The target is a DUF4258 domain-containing protein from Rubrobacteraceae: MRKLRGMKITFLPHALEQMSKRGISEDEARAALEEADEEGAANLGRLYAQKRFGRRRIRVIYNQGADEAVVVSVMLRRREGGA

The starting binder is a nanobody, numbered sequentially rather than by an antibody scheme: QVQLQESGGGLVAAGGSLRLSCAASGNTSGVGDMGWYRQAPGKERELVASIALDGYTDYADSVKGRFTISRDNAKNTVYLAMASLKPEDTAVYYCAAVVHRYDGDDPDPVEEVLYWGQGTQVTVSS

Folding the sequences together gives this model.
Amino acid sequence: MRKLRGMKITFLPHALEQMSKRGISEDEARAALEEADEEGAANLGRLYAQKRFGRRRIRVIYNQGADEAVVVSVMLRRREGGA
Amino acid sequence: QVQLQESGGGLVAAGGSLRLSCAASGNTSGVGDMGWYRQAPGKERELVASIALDGYTDYADSVKGRFTISRDNAKNTVYLAMASLKPEDTAVYYCAAVVHRYDGDDPDPVEEVLYWGQGTQVTVSS
């Protein structure tokens, strides 16, 4: 429950760039990490956390360190291309 | 689609060094994170090290301080410098790359696919 709450979250430059291009706020990405609807293992030993915001699904790919979560990438999960 | 080719494996005495290379070829425009796994006989494949496009690295505890992962993004190549090798490092080392797939002109990937090389043998004699 409190695994990621209150933990430092560091966004790598590429993740920040993708968030800017996709109109994803830091608050939304933090909510995806802290209040995920879905979470699990990702490739290369990373983790993912995903949360739905209306018709948008935001997936955050991150590494869990001892003192921080390091966000490597952020994606929108919309299969309909415009929706 | 994407082919990964490892090189640099071989036989080396304990305490020695090796440098592995893995070049990605084919449709490399979506190549993102890269890394190395290894599989010893009778064991499951394990992550050794990973490196993000930004250069952020992560290592398995068993190799920290001895192995260094690096990449050359212009060549789509990842390297693993291995020092202070131990017999326990004996394994087939596999290159892996995460490739983002896109649908049409959508700037967001619809999926991430993990590609594997065929592996290169590293043998550390005691």
């Amino acid at each position: 429950m409190r695994k990621l709450r209150g933990m430092k979250i560091t966004f790598l430059p590429h993740a920040l760039e993708q968030m800017s291009k996709r109109g994803i706020s830091e608050d939304e990405a933090r909510a995806a990490l802290e209040e995920a609807d879905e979470e699990g293992a990702a490739n290369l030993g990373r983790l993912y956390a995903q949360k739905r915001f209306g018709r948008r699904r935001i997936r955050v790919i991150y590494n869990q360190g001892a003192d921080e979560a390091v966000v490597v990438s952020v994606m929108l999960r919309r299969r309909e291309g415009g929706a | 689609q994407v082919q990964l080719q490892e090189s640099g494996g071989g036989l080396v005495a304990a305490g020695g060094s090796l440098r592995l290379s893995c070049a990605a070829s084919g449709n490399t425009s979506g190549v993102g994170d890269m890394g190395w796994y290894r599989q010893a006989p009778g064991k499951e494949r394990e992550l050794v090290a990973s490196i993000a496009l930004d250069g952020y690295t992560d290592y398995a505890d068993s190799v920290k301080g001895r192995f260094t992962i690096s990449r050359d993004n212009a060549k789509n190549t990842v390297y693993l410098a291995m020092a202070s090798l131990k017999p326990e490092d004996t394994a087939v080392y596999y290159c892996a790359a995460v490739v983002h797939r896109y649908d049409g002109d959508d700037p967001d990937p619809v999926e991430e696919v993990l590609y594997w090389g065929q592996g290169t043998q590293v043998t550390v004699s005691s």

The site spans helices, strands and loops. On the target, His14 and Arg22 lie in helices; Asn43, Arg46, Asn63, Val70 and Met75 lie in strands; Leu12 and Leu44 lie in loops. The starting binder meets it with all three CDR loops and part of its framework. Every structure and outcome here is a computed prediction, and none has been measured. Each variant is compared with the incumbent, the best design up to that point.

Is the G32E variant better, worse or the same as the starting design for binding the target?

Prediction: Better. Gly32, in the binder's CDR1, makes no steady contact, whereas Glu32 lies against target His14 and hydrogen-bonds to it. A carboxylate suits a histidine ring, which probably explains the gain, though the binder also picks up contacts with target Leu44, Met75 and Arg22. G32E is carried forward.

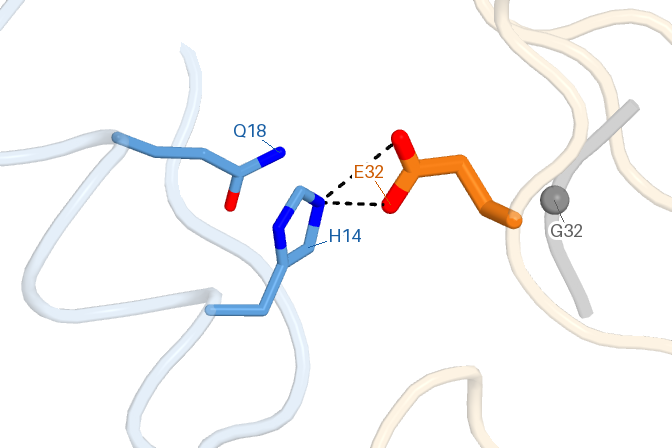
G32E near target His14 and Gln18, with the old side chain gray, the new one orange and target residues blue. Throughout, dashed lines are the polar contacts of just the one model drawn; the discussion ignores those that don't recur across predictions.

Is G35N expected to strengthen or weaken binding?

Prediction: It weakens binding greatly. The binder's Gly35, at the end of CDR1, only grazes target Leu44, and with asparagine there the complex has no reliable pose. Glycine may be leaving room that Leu44 or the nanobody's own fold needs. The incumbent stays.

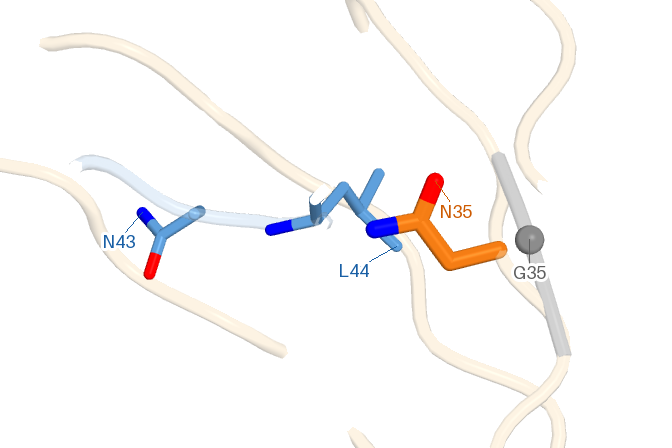
G35N laid onto the incumbent's pose, beside target Asn43 and Leu44.

Does D33M compromise recognition of the target?

Prediction: Yes, recognition is compromised. Asp33 in CDR1 touches target Leu44 and forms a salt bridge with Arg46. Methionine reaches both residues but cannot pair with a charge, and a distant bridge from binder Asp106 to target Arg78 also disappears. Nonpolar contact seems a poor exchange for charge pairing here, and Asp33 is kept.

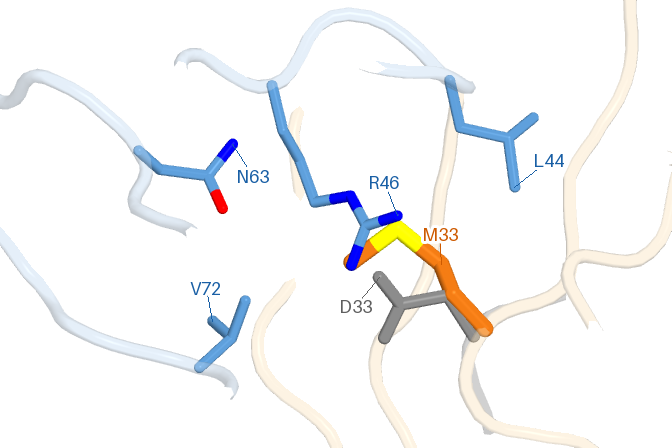
D33M among target Leu44, Arg46, Asn63 and Val72.

Does binding survive G35M intact?

Prediction: No, it weakens severely. Methionine might seem a natural partner for target Leu44, which Gly35 just brushes, yet no dependable complex emerges. Since a polar and a nonpolar side chain fare alike, lack of space is a likelier cause than polarity. Gly35 remains.

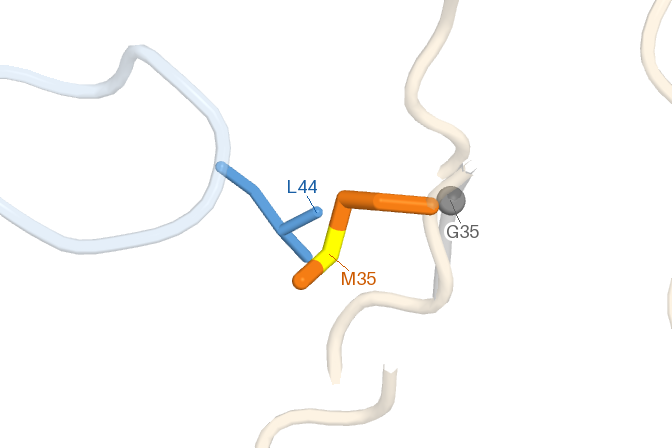
G35M superimposed on the incumbent's pose, with target Leu44.

Is binding diminished in the D54M variant?

Prediction: Yes, greatly diminished. Asp54 in CDR2 rests against target Leu12, Pro13 and His14 and hydrogen-bonds to the His14 backbone. Methionine keeps only the contact with the histidine. Nearby, binder Tyr56 shifts, gaining a hydrogen bond to target Asn63 and contact with Val72, while binder His100 leaves target Met75. The lost backbone bond is the likely main cost, and the incumbent stands.

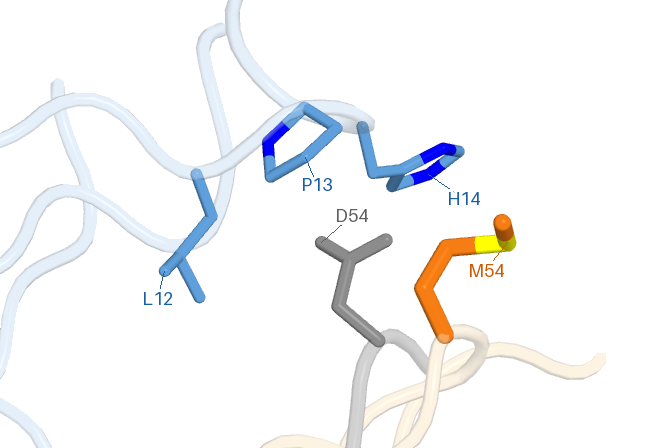
D54M beside target Leu12, Pro13 and His14.

How does the L53Y variant compare with the incumbent for binding: better, worse or the same?

Prediction: Better. Leucine and tyrosine at this CDR2 position both lie against target His14, but a flat aromatic ring may fit the histidine more closely than a branched chain does. Binder Glu32 also gains a hydrogen bond to target Gln18, so part of the benefit could be indirect. L53Y joins G32E in the incumbent.

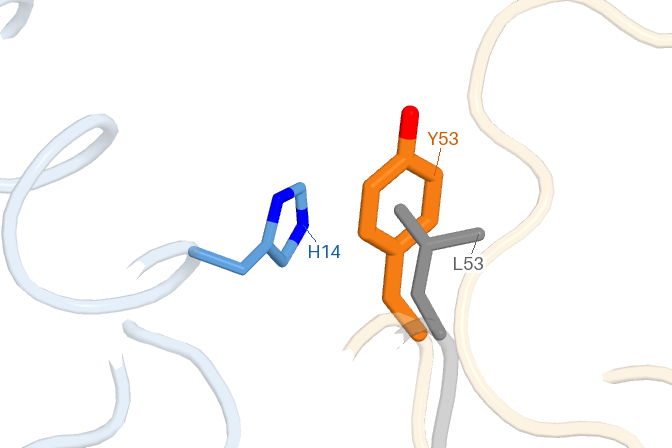
L53Y next to target His14.

Should Y53E strengthen or weaken binding?

Prediction: It weakens binding. Glutamate still touches target His14, as Tyr53 does, so the contacts alone do not explain the drop. It lacks the broad ring face and adds a negative charge near the binder's Glu32 and Asp54, either of which could matter. Tyr53 stays.

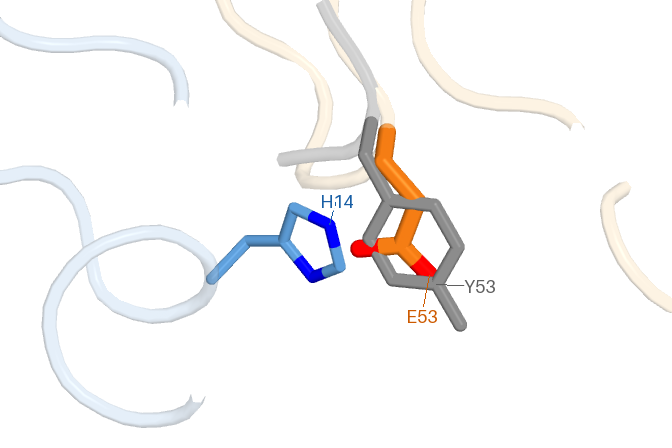
Y53E alongside target His14.

Is recognition of the target compromised by E32R?

Prediction: Yes, badly. Arginine preserves Glu32's contact and hydrogen bond with target His14 but drops the bond to Gln18. CDR2 loosens too: Ala52 leaves target Val72, Tyr53 leaves His14 and Asp54 leaves Leu12. A new hydrogen bond from the binder's Pro107 backbone to target Arg22 does not compensate. The longer, positive side chain appears to disturb the whole arrangement around the histidine, and Glu32 is retained.

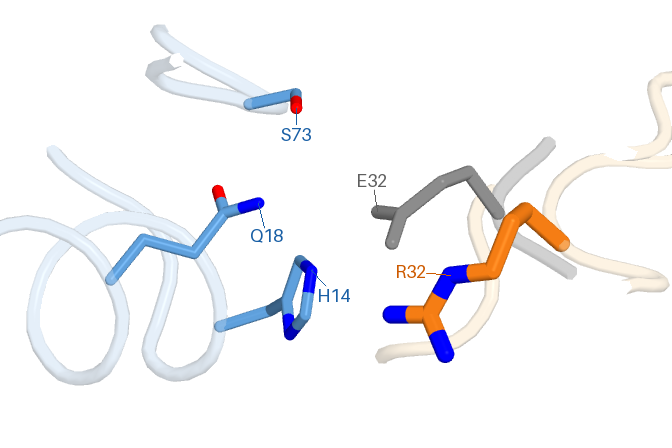
E32R with target His14, Gln18 and Ser73.

Does binding come through D33R intact?

Prediction: No, it weakens drastically. The binder's Asp33 pairs with target Arg46, and with arginine in its place no credible pose is found. Like charges would now face each other, which plausibly explains why reversing the charge costs more than removing it with methionine. The incumbent is unchanged.

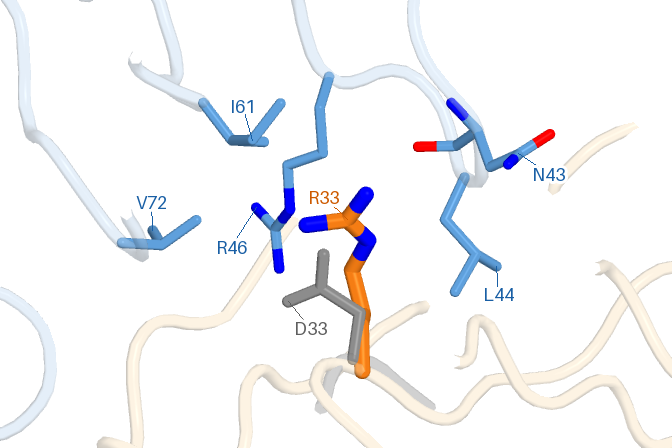
D33R laid onto the incumbent's pose, among target Asn43, Leu44, Arg46, Ile61 and Val72.

Is binding to the target diminished by P109Y?

Prediction: No, it is enhanced. Pro109 in CDR3 touches target Arg22, whereas Tyr109 lies along Leu76, Arg77 and Arg78. Its neighbors engage the same stretch: binder Val110 forms a backbone-to-backbone hydrogen bond with Leu76, Glu111 makes a salt bridge with Arg77, and Asp103 meets Arg78. Removing proline may free the loop to settle along the target strand, while the ring offers a surface for the long arginine side chains. P109Y is carried forward.

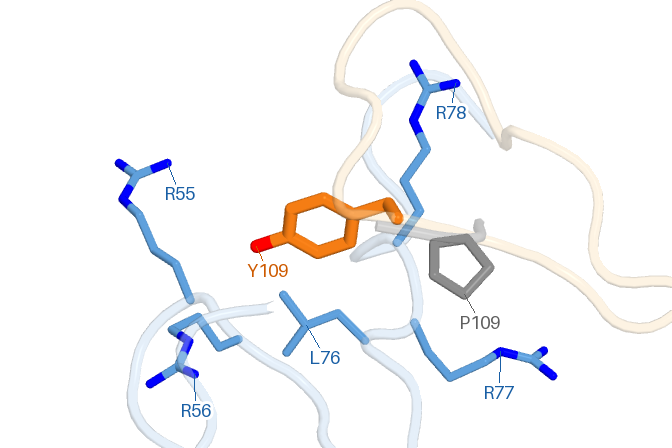
P109Y with the earlier binder laid onto the new pose, near target Arg55, Arg56, Leu76, Arg77 and Arg78.

Is the Y56F variant a better binder than the incumbent, a worse one, or the same?

Prediction: About the same. Both rings at this CDR2 position sit against target Leu12, Asn63 and Val70, suggesting that the hydroxyl adds little. The salt bridge from binder Glu111 to target Arg77 disappears without evident cost. With nothing gained, Tyr56 stays.

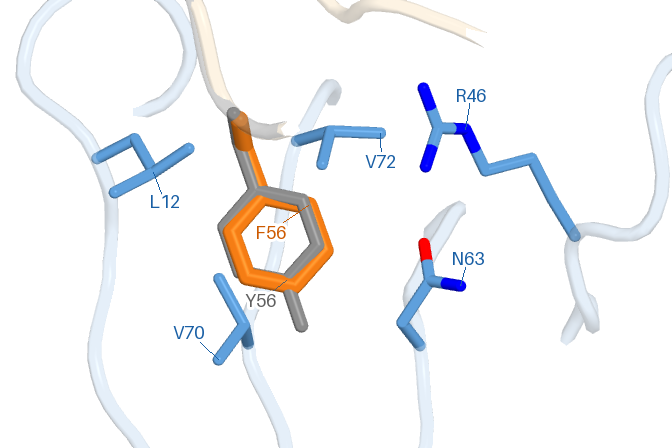
Y56F among target Leu12, Arg46, Asn63, Val70 and Val72.

Would G35D strengthen or weaken binding?

Prediction: It weakens binding sharply. Where the binder's Gly35 skims target Leu44, aspartate leaves the complex without a trustworthy pose. Neutral polar, nonpolar and acidic substitutions have now given the same result, which supports the idea that this position has little room for a side chain. Gly35 is kept.

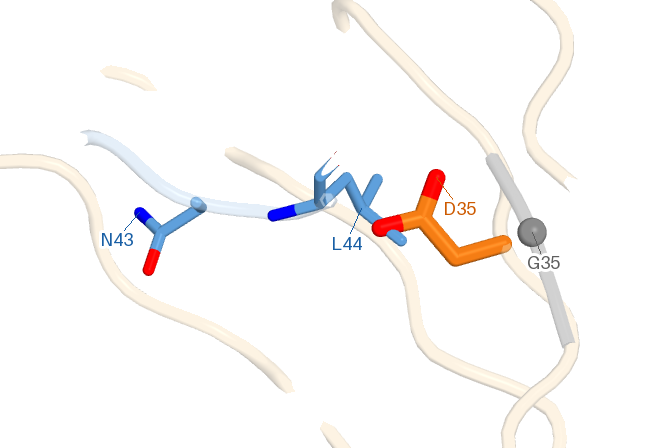
G35D superimposed on the incumbent's pose, near target Asn43 and Leu44.

Does D54L compromise recognition?

Prediction: Yes, recognition suffers. Leucine is branched like the binder's Asp54 and still touches target His14, but it loses the backbone hydrogen bond and the contact with Leu12. Binder Ala52 also parts from target Val72. A similar shape is apparently not enough without the carboxylate, so Asp54 remains.

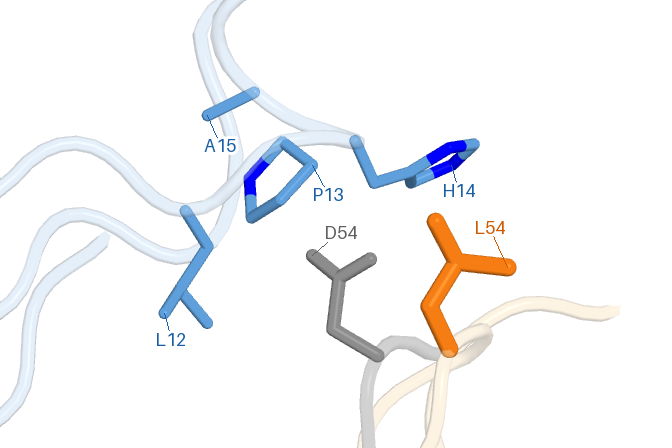
D54L beside target Leu12, Pro13, His14 and Ala15.

Does binding survive D54T intact?

Prediction: No, it weakens greatly. Threonine can form hydrogen bonds, yet it does not reproduce the one from binder Asp54 to the target's His14 backbone. As with leucine, contact with His14 persists, contact with Leu12 goes, and binder Ala52 leaves target Val72. The position seems to need aspartate's particular reach and charge, although the contacts do not say why threonine fares worse than leucine. The incumbent holds.

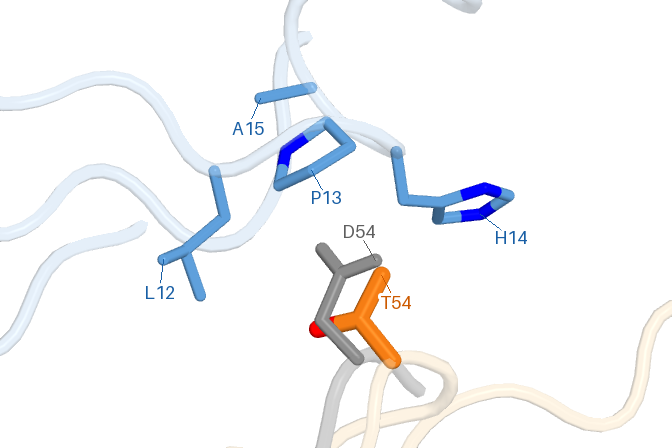
D54T near target Leu12, Pro13, His14 and Ala15.

Is binding diminished in the Y109F variant?

Prediction: No, it is essentially undiminished. Phenylalanine lies along target Leu76, Arg77 and Arg78 just as the binder's Tyr109 does. The hydroxyl therefore looks dispensable, though this variant cannot separate the value of the ring from that of removing proline. Tyr109 stays.

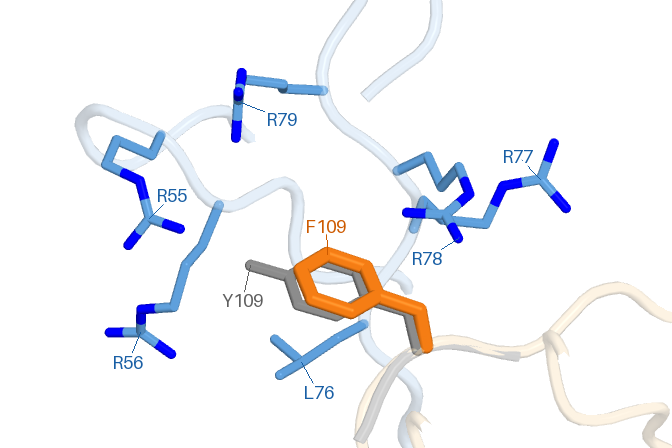
Y109F with target Arg55, Arg56, Leu76, Arg77, Arg78 and Arg79.

For binding the target, is the L114V variant better, worse or the same?

Prediction: Much the same. Leu114, late in CDR3, touches target Asn43, and the shorter valine does too. Binder Glu111 gains a salt bridge with target Arg79 without clear benefit, a reminder that an extra ion pair need not improve an interface. Leu114 is retained.

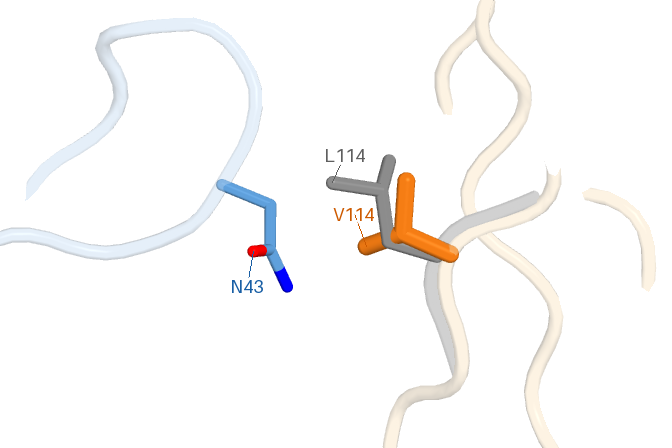
L114V next to target Asn43.

Is Y53H expected to strengthen or weaken binding?

Prediction: Neither; binding stays about the same. Histidine keeps Tyr53's contact with target His14 and adds a hydrogen bond to it. Tyrosine and histidine perform alike while leucine and glutamate trail tyrosine, so an aromatic ring seems to be the useful feature. The incumbent keeps Tyr53.

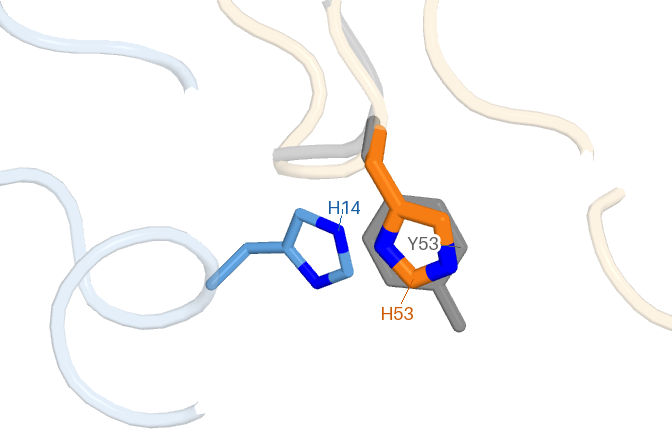
Y53H beside target His14.

Does L114Q compromise recognition of the target?

Prediction: No, recognition is about unchanged. Glutamine touches target Asn43 as the binder's Leu114 does, without forming a hydrogen bond. Together with the valine result, this suggests a position that tolerates modest changes in size and polarity. Leu114 stays.

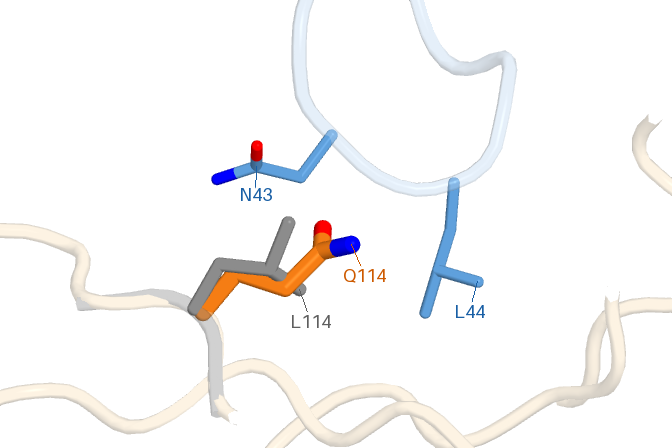
L114Q near target Asn43 and Leu44.

Does binding remain intact with D108R?

Prediction: Yes, and it improves. Asp108 in CDR3 forms a salt bridge with target Arg22 in the starting design, but in the incumbent it only grazes Lys21, Arg22 and Leu76. Arg108 lies against Arg22, and binder Val110 gains contact with that residue too, while binder His100 loses contact with target Met75. Charge alone would argue against this substitution. However, arginines can stack their flat ends or align their long stems, and such packing may be worth more than an aspartate that no longer has a close partner. D108R is carried forward.

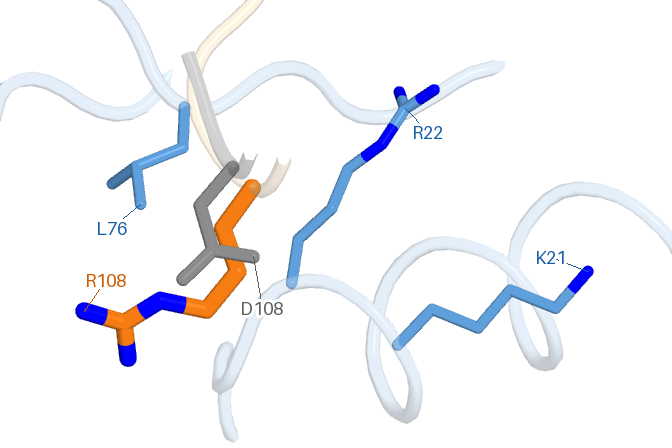
D108R beside target Lys21, Arg22 and Leu76.

The best design overall combines G32E, L53Y, D108R and P109Y. It is predicted to bind far better than the starting design, and its interface is modelled with confidence.

Its sequence is: QVQLQESGGGLVAAGGSLRLSCAASGNTSGVEDMGWYRQAPGKERELVASIAYDGYTDYADSVKGRFTISRDNAKNTVYLAMASLKPEDTAVYYCAAVVHRYDGDDPRYVEEVLYWGQGTQVTVSS

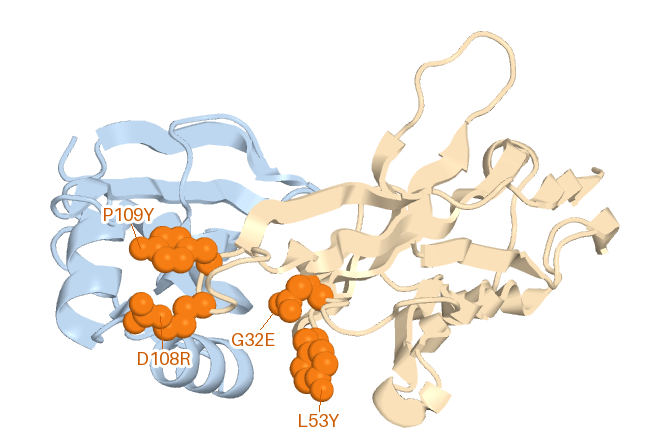
The whole final complex, with the target pale blue, the binder pale orange and the side chains that differ from the start as orange spheres.

What, then, does this target want from a binder? Around the target's His14, the predictions favor glutamate at binder position 32, an aromatic ring at 53, and aspartate at 54 to bond with the target backbone. Beside them, either tyrosine or phenylalanine at 56 covers target Leu12, Asn63 and Val70. Near the target's Leu44 and Arg46, they favor aspartate at 33 for the salt bridge and glycine at 35. Binder Tyr37, Leu47 and Val98 also surround Leu44, though no variant tests them.

In CDR3, the predictions favor an aromatic residue over proline at 109, with the loop running along target Leu76 to Arg78, and arginine at 108 against target Arg22. Position 114 accepts leucine, valine or glutamine.

They argue against adding a side chain at 35, placing arginine at 32 or 33, trading Asp33 for methionine, putting glutamate at 53, or replacing Asp54. Acidic residues appear valuable where they meet a specific partner, so the target's many arginines are no reason to make every facing position negative.